Mutating a minibinder against a protein-tyrosine-phosphatase

The target is a protein-tyrosine-phosphatase from Pseudomonadota.

Target sequence: MTYEPPFLGPLDFAPTLKVGSSSVLMTHIPGRNHIDQKGQLWRRNIDVDLTSFSEWGAVAVVCLVEQKELSAMGVPNYFEHLENSGFMLFHFPIKDMSAPAASFFSAWNSSSEKLISLISQDSKIVVHCAAGLGRTGMFCASLLKRQGHTAEDAIRKVRAVRPGAIETLAQENFVLNSSLC

Starting binder: MSEKEKNFLEQLEQPISLWMQVVEYAKKEYKKDPKKFLSSKKGQELIEAIIEIGEEIEELIEDFQ

Predicted structure:
């Protein structure tokens, strides 16, 4: 059995999104290991993927999936792996296909100051949800808005780097009409 | 239960879950059009995946013993 990237094989660290002074990789969940809704078989190993983040020079990982999604994506021990990895982990959970809600804002208000500090530095940061498209694109566009980009420019830049980013109307409307404080 | 036995059972959960997911997906595709499923590249890939994951599970069991 041979699998094509990205389902198995080397991660692609280009292109990245420039956010402030930082370089942000938008990607799928590390160790993604399940069959997706399109019938694509993902066979990634989380330790291999996390090693690739380290070799790229990442200092932080932003996780946008809800904890209850992890088993279905084949990474039930995600937080144990990240805890042992040496990255700063930022967990801002967002319901799949949705805009941020109370649990996201609670986590954001609690721990975003460190992430904002990293963005002002020459830092490499990984941002992921499940596929690295909807929630990931929305979050990264919102970070660009925080850096002074218009909503329209932020959406354009994110989609240029990650085609298909920002998947639902609710997600797009969040970027157009709402802000991360 | 020993730490070795606990670790073994934990190692089995994910590949069994993946195997069941692929089987369920393949069953749905087969029900849509059995003839097309059996002759298609997609159907053949799903069957191959079921076999390969099954062999991985067997190897885990053998290595524990």
């Amino acid at each position: 059995m041979t699998y094509e990237p990205p389902f198995l094989g080397p991660l692609d660290f280009a292109p990245t999104l420039k956010v402030g002074s930082s370089s942000v990789l938008m990607t799928h969940i590390p160790g993604r290991n399940h069959i997706d809704q399109k019938g694509q078989l993902w066979r990634r190993n989380i330790d291999v993927d996390l090693t690739s983040f380290s070799e790229w020079g990442a200092v932080a990982v932003v996780c946008l999936v809800e904890q209850k999604e992890l088993s279905a994506m084949g990474v039930p021990n995600y937080f144990e792996h990240l805890e042992n990895s040496g990255f700063m982990l930022f967990h801002f959970p967002i319901k799949d296909m949705s805009a941020p809600a109370a649990s996201f804002f609670s986590a954001w208000n609690s721990s975003s100051e460190k992430l904002i500090s990293l963005i002002s530095q020459d830092s490499k940061i990984v941002v992921h949800c499940a596929a690295g498209l909807g929630r990931t694109g929305m979050f990264c566009a919102s970070l660009l808005k925080r850096q002074g980009h218009t909503a329209e420019d932020a959406i354009r830049k994110v989609r240029a780097v990650r085609p298909g980013a920002i998947e639902t109307l609710a997600q797009e409307n969040f970027v157009l009409n709402s802000s991360l404080c | 239960m020993s730490e070795k036995e606990k670790n073994f059972l934990e190692q089995l959960e994910q590949p069994i879950s993946l195997w069941m997911q692929v089987v369920e997906y393949a069953k749905k595709e087969y029900k849509k059009d059995p003839k097309k499923f059996l002759s298609s590249k997609k159907g053949q890939e799903l069957i191959e995946a079921i076999i390969e994951i099954g062999e991985e599970i067997e190897e885990l069991i053998e290595d524990f013993q």

Every structure and binding outcome here is a prediction from a computed model of the interface, not a measurement.

1. Is the binder's S17N mutant expected to bind less or more avidly than the starting design? Prediction: More avidly. Neither serine nor asparagine at this helix 1 position keeps a steady hold on the target. Binder Q14 gains packing against target N33, so the benefit may be indirect. S17N is kept, and this mutant becomes the baseline, the best design so far.

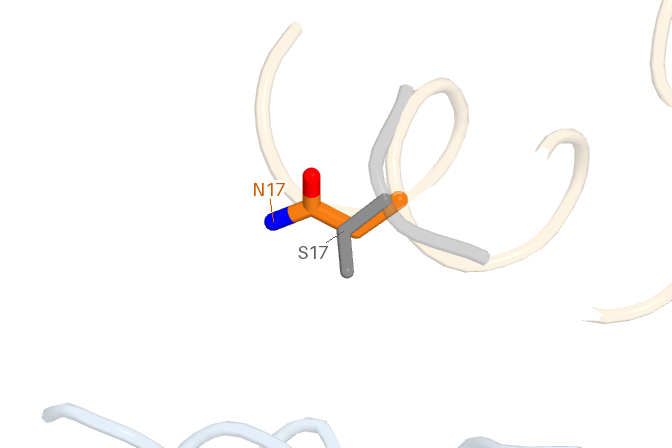
S17N, with the old side chain gray and the new one orange; target residues, blue in close-ups, are too distant to appear here. Here and below, any dashes link polar atoms that lie close in one sampled model; a bond that most other predictions lack is treated as absent in the text.

2. What is the modelled impact of E45Q on binding strength? Prediction: Essentially none. Glutamate and glutamine both rest against target M1 from helix 3, suggesting that this contact does not need the negative charge. The baseline stays.

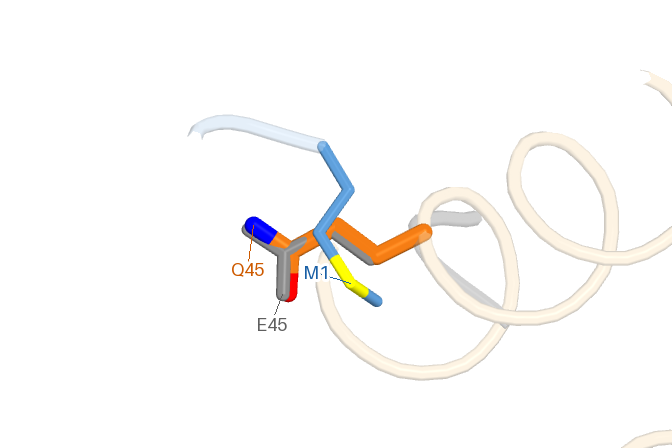
E45Q beside target M1.

3. Is the E48L mutant predicted to be a poorer binder than the baseline? Prediction: No, a roughly equivalent one. Binder E48, on helix 3, only grazes target M1, and leucine makes no lasting contact, so there is probably little to lose. The mutation is not kept.

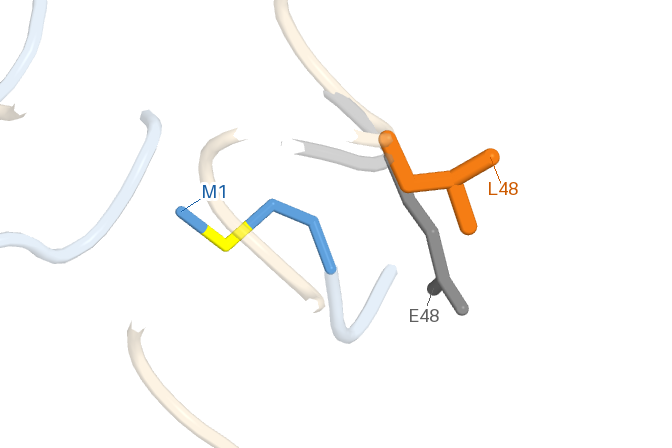
E48L with target M1.

4. Is the I53Q mutant expected to bind less or more avidly than the baseline? Prediction: Far less avidly. On helix 3, an isoleucine that just brushes target R43 becomes a glutamine that hydrogen-bonds to it. However, binder Q14 shifts its packing from target N33 to G74, and binder Q21 loses its bond to the backbone of target A72. The hydrophobic isoleucine may help hold the binder's helices in position. The baseline stands.

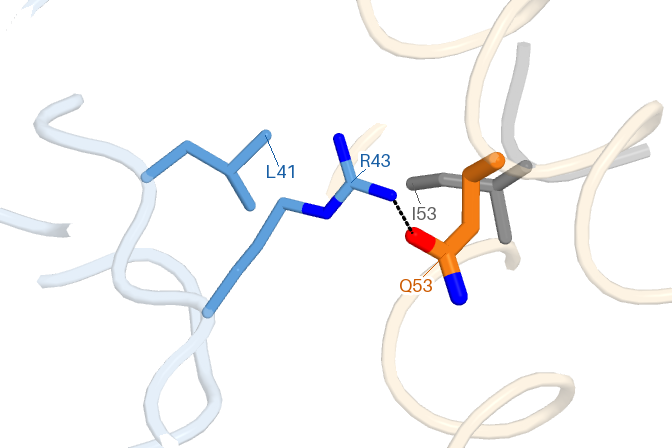
I53Q with target L41 and R43.

5. Identify the impact of Q14S on computed binding strength. Prediction: It decreases sharply. Glutamine reaches from helix 1 to pack against target N33 and hydrogen-bond to the backbone of target G74. The shorter serine instead bonds to N33 and lies against target A72. New contacts form elsewhere, including binder E10 and E13 with target S71, but binder L18 loses target N33 and R43, and binder Q21 loses its bond to A72. The binder seems to settle into a less favorable pose, and Q14S is dropped.

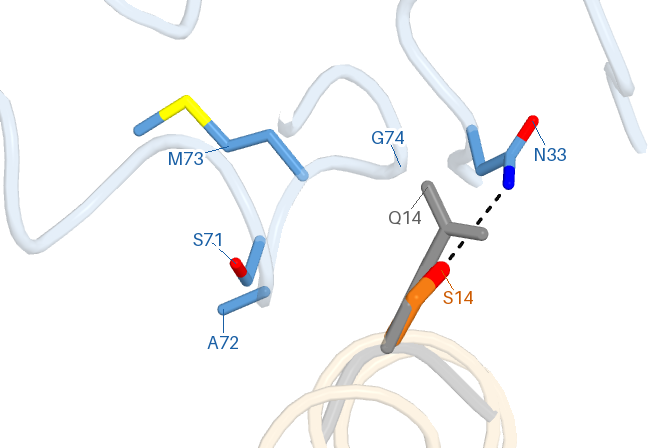
Q14S, with the old binder laid onto the new pose, among target N33, S71, A72, M73 and G74.

6. Is the mutant carrying E45D and E48R modelled as a poorer binder than the baseline? Prediction: No, a comparable one. On helix 3, the shorter D45 only skims target M1, and R48 finds no stable partner. Binder K42 also loses its hydrogen bond and packing with target G39, which suggests that these contacts are dispensable here. Neither mutation is kept.

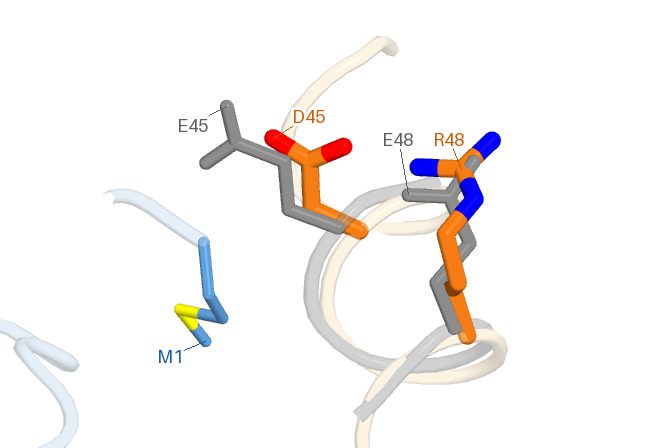
E45D and E48R with target M1.

7. Is the E48H mutant expected to bind less or more avidly than the baseline? Prediction: About equally avidly. Histidine, like glutamate, makes only glancing contact with target M1. Given the leucine and arginine mutants, binder position 48 appears too peripheral for its chemistry to matter much. The baseline is unchanged.

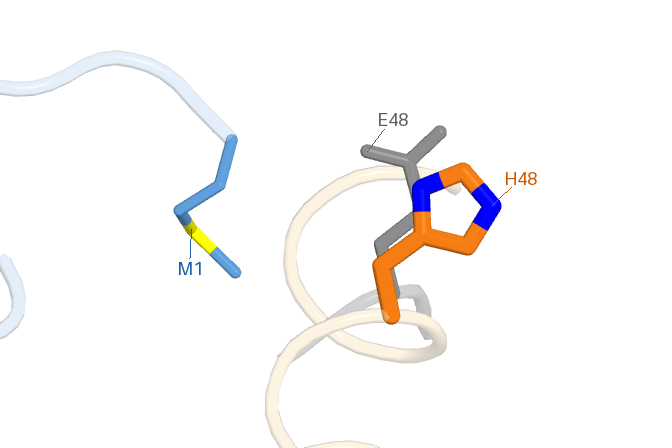
E48H with target M1.

8. How does L18F affect modelled binding strength? Prediction: It decreases. From helix 1, phenylalanine nestles against the same target residues as leucine: N33, H34, L41 and R43. Nearby, binder Q14 swaps its interactions, now bonding to the backbone of target N33 and packing against target G74, while binder Y25 gains a bond to the backbone of target K38. The larger, rigid ring may fit less comfortably and nudge its neighbors. Leucine stays.

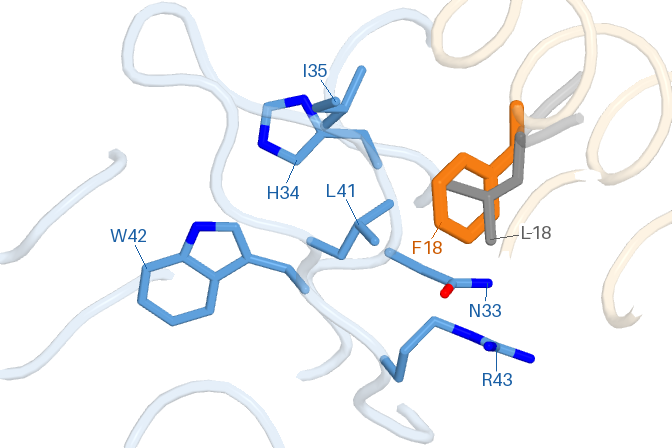
L18F among target N33, H34, I35, L41, W42 and R43.

9. Is the mutant carrying P15A and G54A predicted to be a poorer binder than the baseline? Prediction: No, it is a better binder. Neither position, on helices 1 and 3 respectively, steadily contacts the target before or after. Binder E10, however, gains hydrogen bonds to target N77 and H81 and packs against N77. Alanine favors a helix more than proline or glycine does, so a steadier scaffold is a plausible cause, though neither mutation can be credited alone. Both join S17N in the baseline.

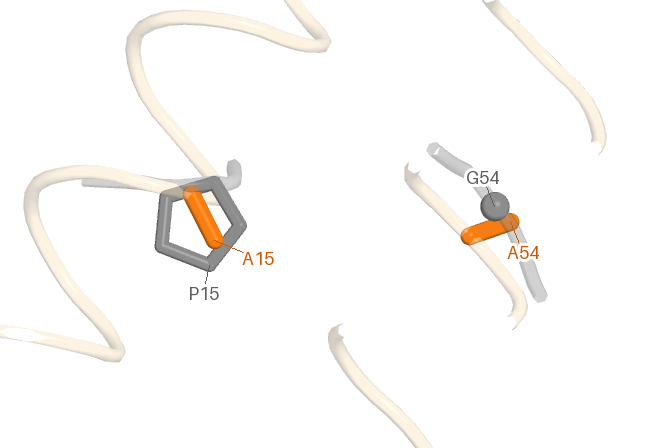
P15A and G54A, with no target residue near enough to be drawn.

10. Is the mutant carrying Y25E and K42E expected to bind less or more avidly than the baseline? Prediction: Far less avidly. In the baseline, binder Y25 (helix 1) and K42 (helix 3) both pack against target G39 and bond to its backbone, and Y25 also leans on target I35. The mutant cannot be placed reliably on the target, so its contacts are unknown. Losing the ring, adding two negative side chains, or both could be responsible. The pair is discarded.

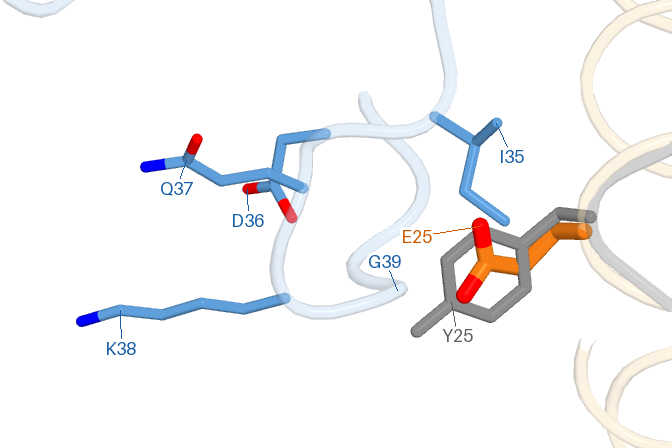
Y25E, with the mutant laid onto the earlier design's pose, near target I35, D36, Q37, K38 and G39.

11. Identify the impact of Q21K on predicted binding strength. Prediction: It falls steeply. This helix 1 glutamine lies against target H34 and hydrogen-bonds to the backbone of target I35 and A72, whereas lysine merely brushes I35. Binder E10 and Q14 lose contacts too. An amide can both donate and accept hydrogen bonds, while lysine's amine only donates, which probably explains why it cannot bridge these two target segments. Glutamine stays.

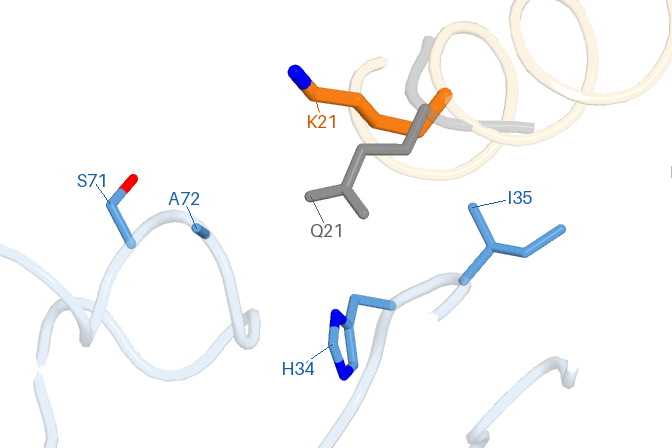
Q21K with target H34, I35, S71 and A72.

12. Is the mutant carrying Q14V and A54G computed to be a poorer binder than the baseline? Prediction: No, an approximately equivalent one. Valine gives up glutamine's contacts with target N33 and G74 but packs against target P76, as binder E13 now does. Binder position 54 remains out of steady contact. Nonpolar packing on the proline may offset the losses, although the two mutations' effects cannot be separated. The baseline keeps Q14 and A54.

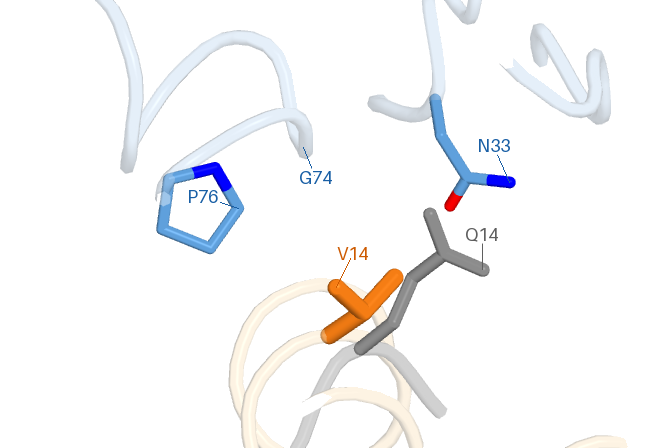
Q14V with target N33, G74 and P76.

13. Is the mutant carrying Q14N and E56Q expected to bind less or more avidly than the baseline? Prediction: Much less avidly. Asparagine, one carbon shorter than glutamine, loses the bond to target G74 and only grazes target N33, G74 and P76. On helix 3, E56Q reduces a salt bridge with target R43 to a hydrogen bond. Binder E52 picks up a salt bridge to R43, while binder V22 loses target I35. Shorter reach or lost charge could each contribute, and neither mutation is kept.

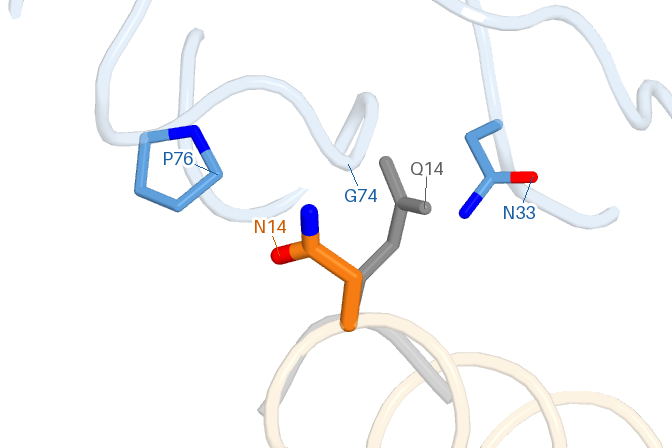
Q14N with target N33, G74 and P76.

14. What does I16T do to modelled binding strength? Prediction: It is essentially unaffected. Neither side chain at this helix 1 position steadily engages the target, which may be why a smaller, more polar residue is tolerated. The baseline stays.

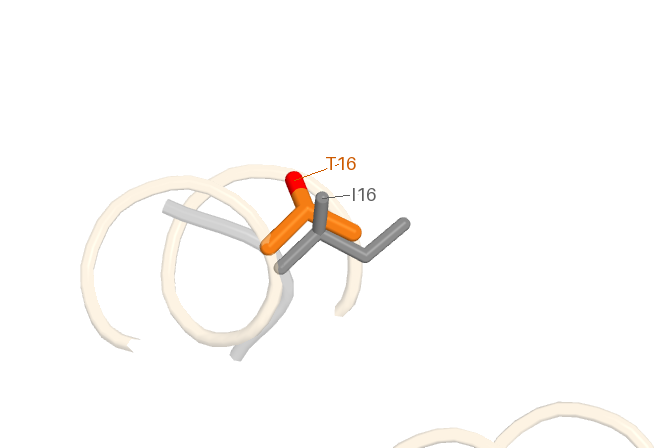
I16T, with no target residue close enough to appear.

15. Is the mutant carrying E10R and V22M predicted to be a poorer binder than the baseline? Prediction: Yes, a far poorer binder. On helix 1, arginine trades glutamate's hydrogen bonds and packing with target N77 and H81 for a salt bridge to target E80. Methionine keeps valine's contact with target I35 and adds target L41. Binder Q21 loses target H34, and binder K42 loses target G39. The lost glutamate bonds or methionine's extra bulk may be at fault. Both mutations are dropped.

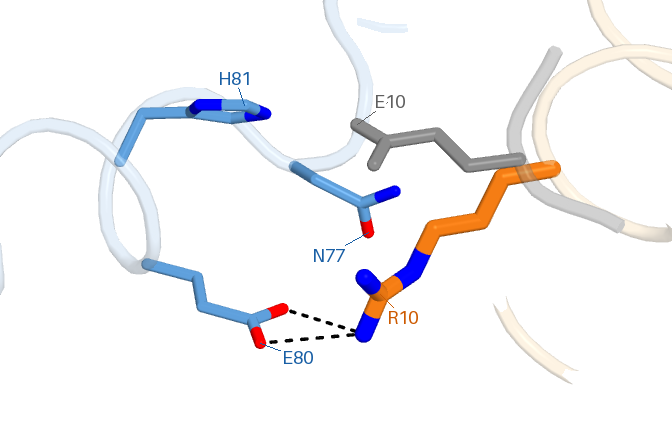
E10R with target N77, E80 and H81.

The best design overall is mutant 9, which carries P15A, S17N and G54A. It is predicted to bind far better than the start, and its interface is modelled with confidence.

Final binder: MSEKEKNFLEQLEQAINLWMQVVEYAKKEYKKDPKKFLSSKKGQELIEAIIEIAEEIEELIEDFQ

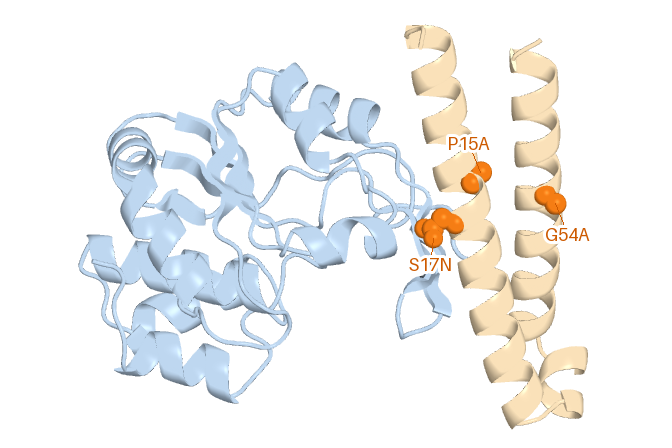
The final complex, with the target pale blue, the binder pale orange and the side chains that differ from the start as orange spheres.

The predictions favor an interface carried mainly by binder helix 1. Glutamine suits position 21, bridging the backbone of target I35 and A72, and position 14, reaching target N33 and G74, though valine there is tolerated alongside A54G. Leucine at 18 fits against target N33, H34, L41 and R43. Asparagine is preferred to serine at 17 and bonds to the backbone of target S71 in the final model. Alanines at binder positions 15 and 54 help as a pair, probably through the scaffold.

With less certainty, since they change only in double mutants, the predictions favor keeping the binder's acidic E10 at target N77 and H81, compact V22 and aromatic Y25 on target I35, and acidic E56 opposite target R43. Binder positions 16, 45 and 48 tolerate the substitutions tried. The predictions argue against serine at 14, phenylalanine at 18, lysine at 21, glutamine in place of hydrophobic I53, and glutamates at 25 and 42 together.